Biochemist: How does a binder grip a patch of loops and short helical stretches that offers mostly carboxylates and exposed backbone, groups that water already satisfies? That is the problem at this site on a phosphopantetheine-binding protein from Streptomycetaceae.

The target sequence is: MSPGSTTSQKDTTEVAHQVRAAWAAALEHDDFGNEDDFFDVGGHSLLVARIMAQLGTAVGRRLPLRLFFDHPTVDGLARAIGAPGATADAPQTRENAR

The starting nanobody is: QLQLQESGPGLVKPSETLSLTCTVSGGSTRFLRRIWGWIRQPPGKGLEWIGHIIQRRTTKYNPSLENRVTISVDTSKNQFSLKLSSVTAADTAVYYCARVRGTYGGYYEVIVRGQGTLVTVSS

Co-folded model of the target and the binder:
Amino acid sequence: MSPGSTTSQKDTTEVAHQVRAAWAAALEHDDFGNEDDFFDVGGHSLLVARIMAQLGTAVGRRLPLRLFFDHPTVDGLARAIGAPGATADAPQTRENAR
Amino acid sequence: QLQLQESGPGLVKPSETLSLTCTVSGGSTRFLRRIWGWIRQPPGKGLEWIGHIIQRRTTKYNPSLENRVTISVDTSKNQFSLKLSSVTAADTAVYYCARVRGTYGGYYEVIVRGQGTLVTVSS
Repeated sequence: MSPGSTTSQKDTTEVAHQVRAAWAAALEHDDFGNEDDFFDVGGHSLLVARIMAQLGTAVGRRLPLRLFFDHPTVDGLARAIGAPGATADAPQTRENAR
Repeated sequence: QLQLQESGPGLVKPSETLSLTCTVSGGSTRFLRRIWGWIRQPPGKGLEWIGHIIQRRTTKYNPSLENRVTISVDTSKNQFSLKLSSVTAADTAVYYCARVRGTYGGYYEVIVRGQGTLVTVSS
């Protein structure tokens, strides 16, 4: 008896493509792997709001900025966005992010 | 431990090109991936960002300098370079090469810096 798998691999792959596209647009280059840290490849926090707004539109819900800062890689952010409960409308957050 | 050392002429004539090289040694930074940059400090003034090169290819330059600046990489020598053309006395400064990273505060920060080299622009 084991817990079931909770994350759809197909959904995470599609989200990863969307994340990668948003990063490339914001960074104005595409020279990064999916495990590279955004802040090591030319990113900074002024780009994060644009990326998360673009991704929120693409996935059909608002995404909190803390999600990016907690998961600053393409694959990490994609998994976090694809996970159940990763929404901008979560009511009772104690602060903005953890 | 990562070390950065600037080299190049300390005196450059007005209208000529200032050319500096940074040699990178130590650390796990082979092939000069990540972000590498140049900053300077004119006499009596604060630090000024010149530009940086990202992942050996993509450059970002201070808009006030972008028409005169080129940053490039030579991975075979583990070096990156600065060229600043058409210099004037206003380009006299201590020049530093640096390892750079983006910040959560909306800026870039220097995380490792060389000792600096004074370049004087004078007739």

Structural biologist: Nothing here is measured in a laboratory: the structures are predicted, and each outcome is a computed judgment of the interface. Numbering runs sequentially along each chain, with no antibody scheme, and residues are the nanobody's unless I assign them to the target.

At the start, Arg34, Arg99 and Arg101 form salt bridges with target Asp40, Arg33 with target Asp36, and Arg57 with target Asp31. The CDR3 loop hydrogen-bonds to target Phe39, Gly42 and Ser45.

Biochemist: What does R101N/G102F/Y108Q do in CDR3?

Structural biologist: It scores below the starting design. Originally, Arg101 bridges target Asp37 and Asp40, Gly102 bonds to the backbone of target Phe39, and Tyr108 bonds to target Gly42 while resting against target His44. The variant cannot be placed reliably, so its contacts are unknown. Lost charge, crowding or the missing tyrosine ring could each contribute.

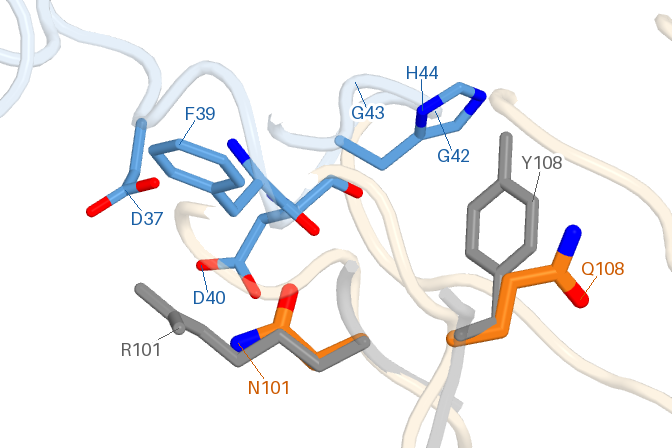
R101N and Y108Q overlaid on the earlier pose near target Asp37, Asp40 and His44, with old side chains gray, new ones orange and target residues blue. In every panel, a dashed line is a polar contact in that particular model; some don't hold up in repeat predictions, and the text doesn't count them.

Biochemist: And T103M?

Structural biologist: That is a predicted loss. Thr103 in CDR3 makes a backbone-to-backbone hydrogen bond with target Ser45, and with methionine no dependable binding geometry emerges. Methionine has the same backbone groups, so its longer side chain may be disturbing the loop.

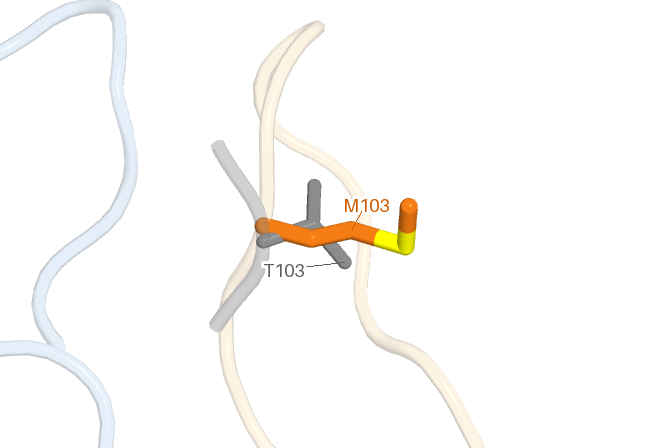
T103M, with no target residue near enough to draw.

Biochemist: What about T103G?

Structural biologist: The modelled interface improves, making this the current lead. Gly103 keeps the bond to target Ser45, and Gly105 bonds to that serine in place of Tyr104 and Gly106. Tyr104 also leaves target Phe69. Glycine permits backbone angles that other residues resist, which may let the loop settle more comfortably.

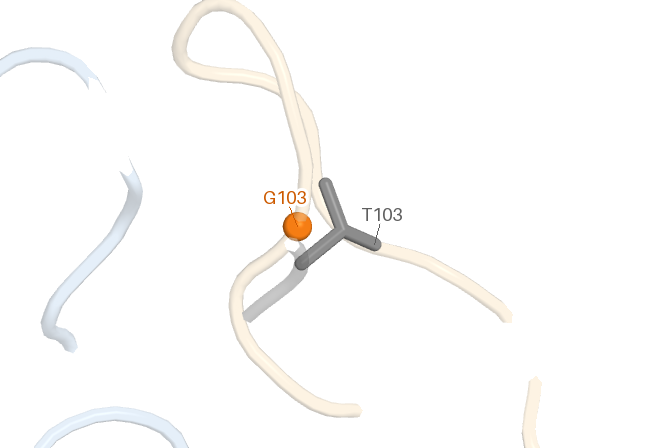
T103G, with no target residue within drawing range.

Biochemist: How does I35V fare in CDR1?

Structural biologist: It is expected to reduce affinity sharply. Ile35 lies against target Asp40, whereas the valine variant has no trustworthy placement. Valine is just one carbon smaller, which suggests that a close fit matters here.

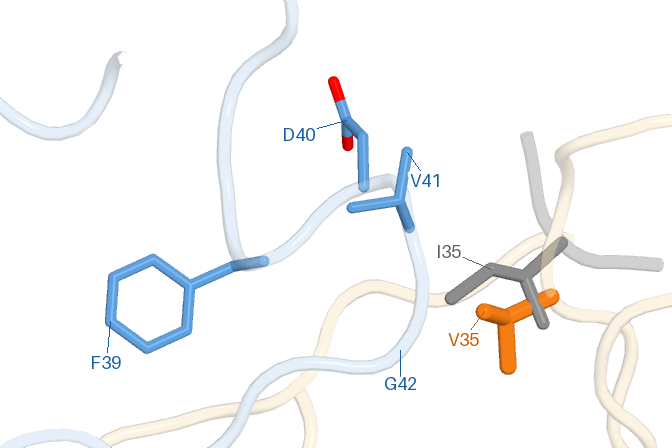
I35V beside target Phe39, Asp40, Val41 and Gly42.

Biochemist: What happens with R34K/G103K/Y104D?

Structural biologist: It scores far below the current lead. There, Arg34 in CDR1 pairs with target Asp40, Gly103 bonds to target Ser45, and Tyr104 only grazes that serine. The new arrangement is too uncertain to read. Losing glycine's flexibility or bringing an aspartate toward an acidic surface could hurt, but the substitutions cannot be separated.

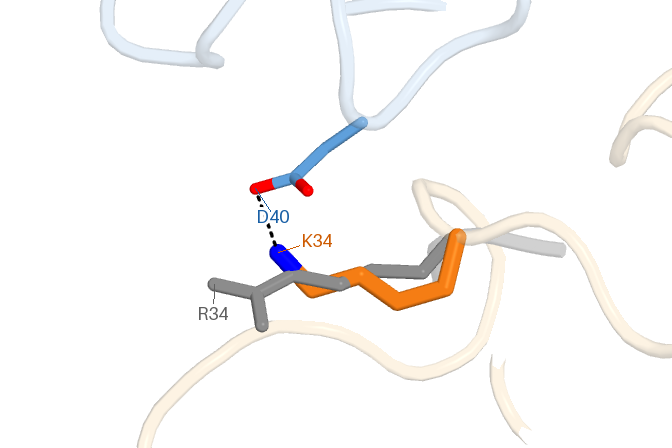
R34K beside target Asp40.

Biochemist: And R34Q/R101E/G103S?

Structural biologist: Another large predicted loss, again without a reliable placement. Two arginines that pair with target Asp40 disappear, and the glycine bonded to target Ser45 acquires a side chain. Glutamate at 101 would plausibly repel target Asp37 and Asp40, though its share of the loss is unknown.

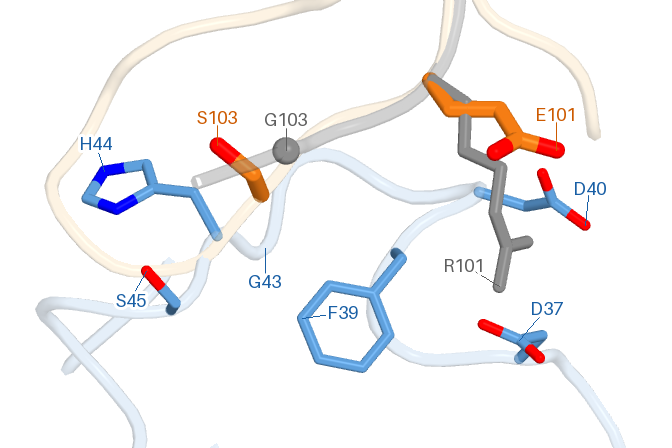
R101E and G103S overlaid on the earlier pose near target Asp37, Asp40 and Ser45.

Biochemist: What does Q55R do in CDR2?

Structural biologist: The modelled interface deteriorates. Gln55 bonds to the backbone of target Asp31 and touches target Val41. Arginine trades these for salt bridges with target Asp31 and Asp36, while Arg34 loses target Asp40 and Ile54 loses target Gly42. Even on an acidic surface, a new charge pair can apparently cost more than it brings.

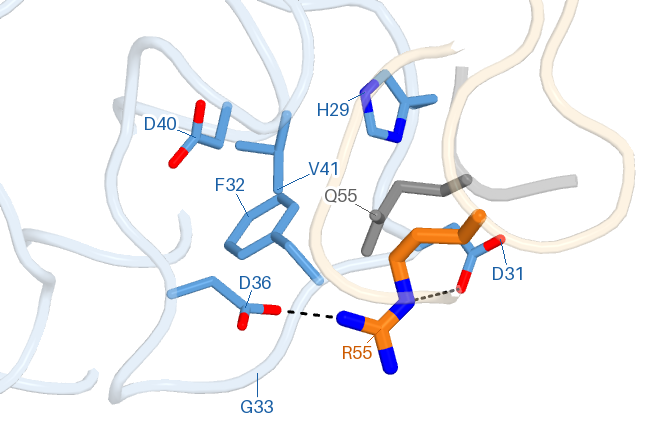
Q55R among target Asp31, Asp36, Asp40 and Val41.

Biochemist: And R34G?

Structural biologist: It scores level with the current lead and is not kept. The salt bridge and packing with target Asp40 dwindle to a faint contact. Perhaps that bridge adds little because Arg99 and Arg101 already engage the same carboxylate.

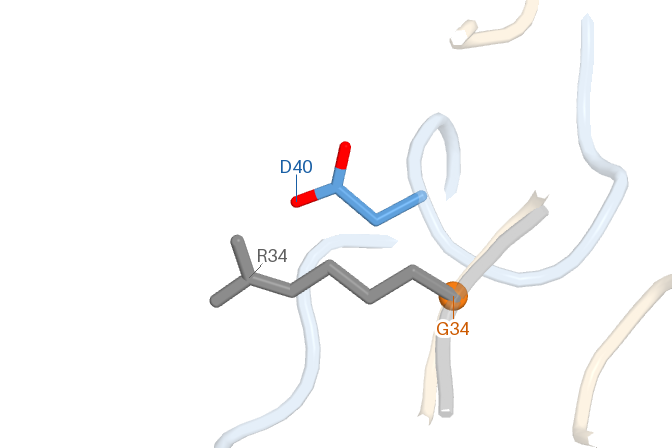
R34G beside target Asp40.

Biochemist: What about V100E in CDR3?

Structural biologist: It is expected to enhance affinity, and joins T103G in the current lead. Neither valine nor glutamate holds a steady contact with the target. Elsewhere, Arg33 gains a bond to the backbone of target Asp31 and Arg56 a salt bridge to its side chain, while Ile54 leaves target Val41. The effect looks indirect, and the contacts do not reveal its mechanism.

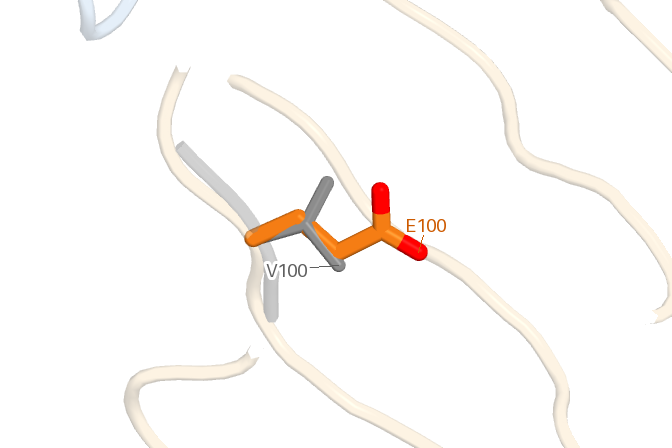
V100E, with no target residue close enough to show.

Biochemist: How does Q55I compare?

Structural biologist: It scores below the current lead. Gln55 rests against target His29 and Val41 and bonds to the backbone of target Asp31. Isoleucine merely brushes that aspartate, and Arg33 loses its bond to the same backbone. A branched hydrocarbon cannot replace an amide's hydrogen bond, which may explain the loss.

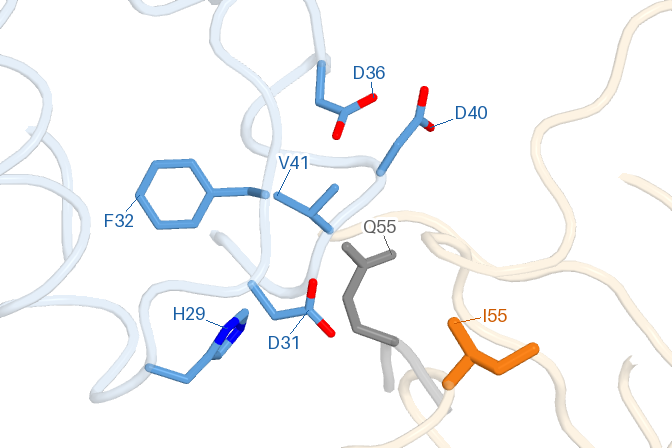
Q55I near target His29, Asp31 and Val41.

Biochemist: What comes of R34L/I35V/K60N?

Structural biologist: The modelled interface deteriorates greatly. Leu34 still lies against target Asp40 but lacks the salt bridge that Arg34 now makes with target Asp36. Val35 only skims target Asp40, Val41 and Gly42. Position 60, in CDR2, has no stable target contact before or after. The CDR1 substitutions are plausible causes, but this variant isolates neither.

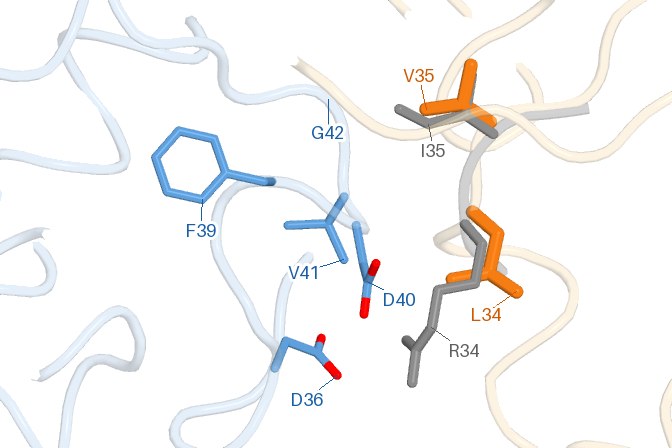
R34L and I35V near target Asp36, Asp40, Val41 and Gly42.

Biochemist: And I35V alone, now that Glu100 is present?

Structural biologist: Again a large predicted loss. Packing against target Asp40 fades to a light touch, Arg33 loses its bond to the backbone of target Asp31, and Ile54 leaves target Gly42. Isoleucine's extra reach may help seat its neighbours too.

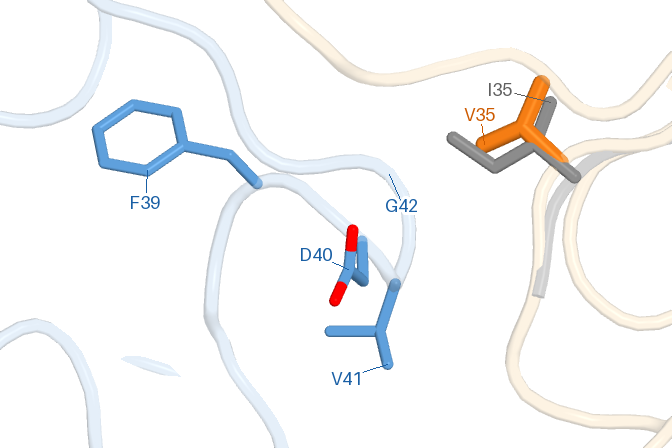
I35V with target Phe39 through Gly42.

Biochemist: What about R34L alone?

Structural biologist: It scores far below the current lead. Leucine keeps the contact with target Asp40 but gives up the bridge to target Asp36. Arg33 loses its bond to the backbone of target Asp31 and meets target Phe32, while Ile35 gains target Gly42 and Gln55 bonds to target His29. Since glycine is tolerated in the earlier lead, lost charge is a doubtful explanation by itself.

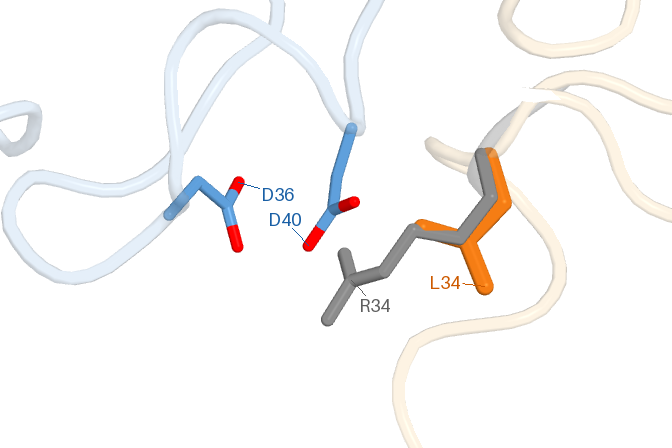
R34L beside target Asp36 and Asp40.

Biochemist: How does R30K/I35V/Y107G fare?

Structural biologist: It is expected to reduce affinity. In CDR1, Lys30 gains a bridge to target Asp36 where Arg30 has no steady partner, but Val35 hardly reaches target Asp40. Position 107 in CDR3 grazes target His44 either way, and Arg57 gains a bridge to target Asp31. The loss is milder than with I35V alone, so the other substitutions may partly compensate.

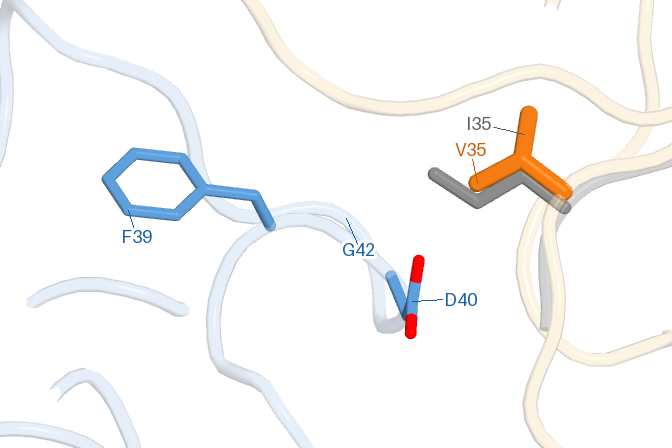
I35V near target Phe39, Asp40 and Gly42.

Biochemist: And R34H?

Structural biologist: Predicted affinity is essentially unchanged, and the current lead stays. Histidine loses the bridge to target Asp36 but still rests on target Asp40, and Ile35 gains target Gly42. Leucine does those things too, so the missing bridge cannot account for its large loss. With histidine, however, Arg33 keeps its bond to the backbone of target Asp31.

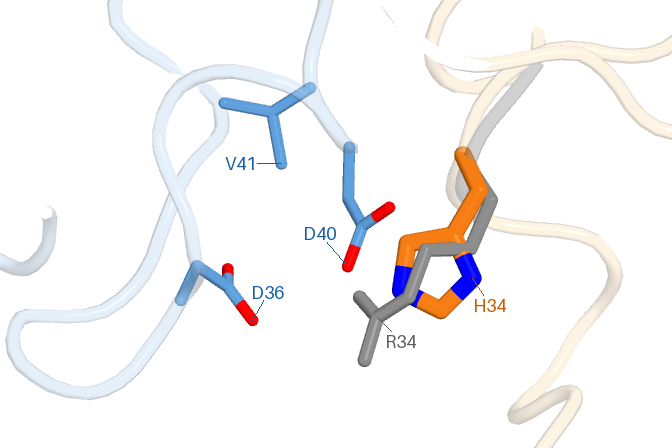
R34H near target Asp36, Asp40 and Val41.

Biochemist: What does R34L/Q55N/K60N do?

Structural biologist: It gives a predicted gain and becomes the current lead. The shorter Asn55 keeps both the contact with target His29 and the bond to the backbone of target Asp31, while releasing target Val41. Leu34 lies against target Asp40 without bridging to target Asp36, Ile35 gains target Gly42, and Asn60 has no steady partner. Arg33 exchanges its hydrogen bond and salt bridge with target Asp31 for packing, so that bond is not indispensable.

Because R34L alone is a large predicted loss, Q55N, K60N or both must offset it or change how leucine fits. The contacts do not show how.

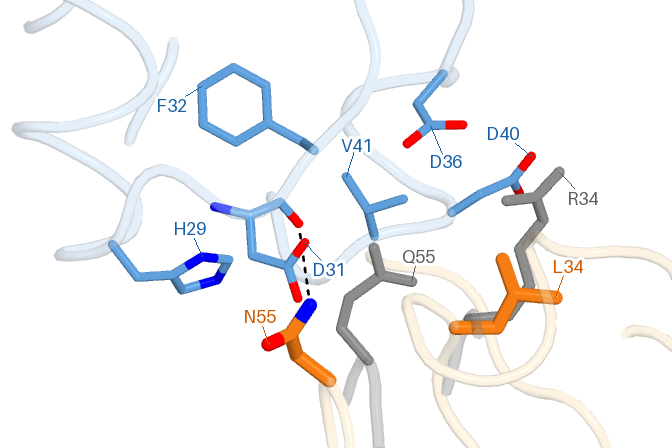
Q55N and R34L near target His29, Asp31, Asp36, Asp40 and Val41.

Biochemist: Which design comes out best overall?

Structural biologist: That one, which carries R34L/Q55N/K60N/V100E/T103G. It scores far above the start, and its interface is predicted with confidence.

Its sequence is: QLQLQESGPGLVKPSETLSLTCTVSGGSTRFLRLIWGWIRQPPGKGLEWIGHIINRRTTNYNPSLENRVTISVDTSKNQFSLKLSSVTAADTAVYYCARERGGYGGYYEVIVRGQGTLVTVSS

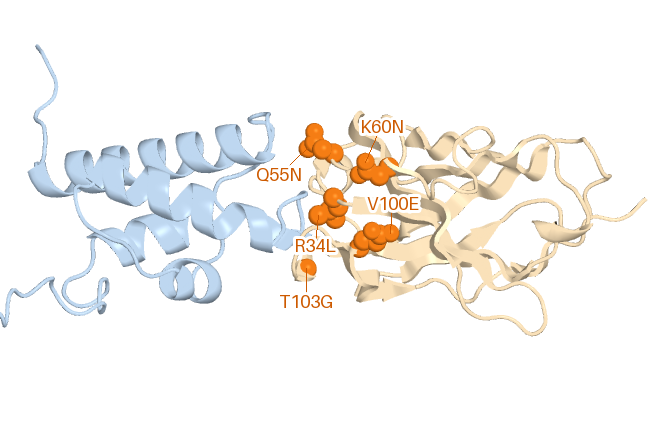
The final complex, with the target pale blue, the nanobody pale orange and side chains that differ from the start as orange spheres.

Biochemist: So what does this target want from a binder?

Structural biologist: The predictions favor arginines spread across its carboxylates: Arg99 and Arg101 at target Asp40, Arg101 also at target Asp37, Arg30 and Arg33 at target Asp36, and Arg56 and Arg57 at target Asp31. They also favor a glycine-rich CDR3, with Gly102 bonding to target Phe39, Gly103 and Gly105 to target Ser45, and Tyr108 covering target Gly42 and His44. Most of those roles rest on modelled contacts alone.

Single substitutions support isoleucine at 35, glycine at 103, glutamate at 100 and an amide at 55, where the best design has asparagine. Position 34 need not be charged, but leucine is favored there only alongside Asn55 and Asn60. The predictions argue against valine at 35, methionine at 103, arginine or isoleucine at 55, and the combinations that remove Arg101 or Gly103. Added positive charge is no guarantee of a predicted gain when it displaces close packing and hydrogen bonds to the target's backbone.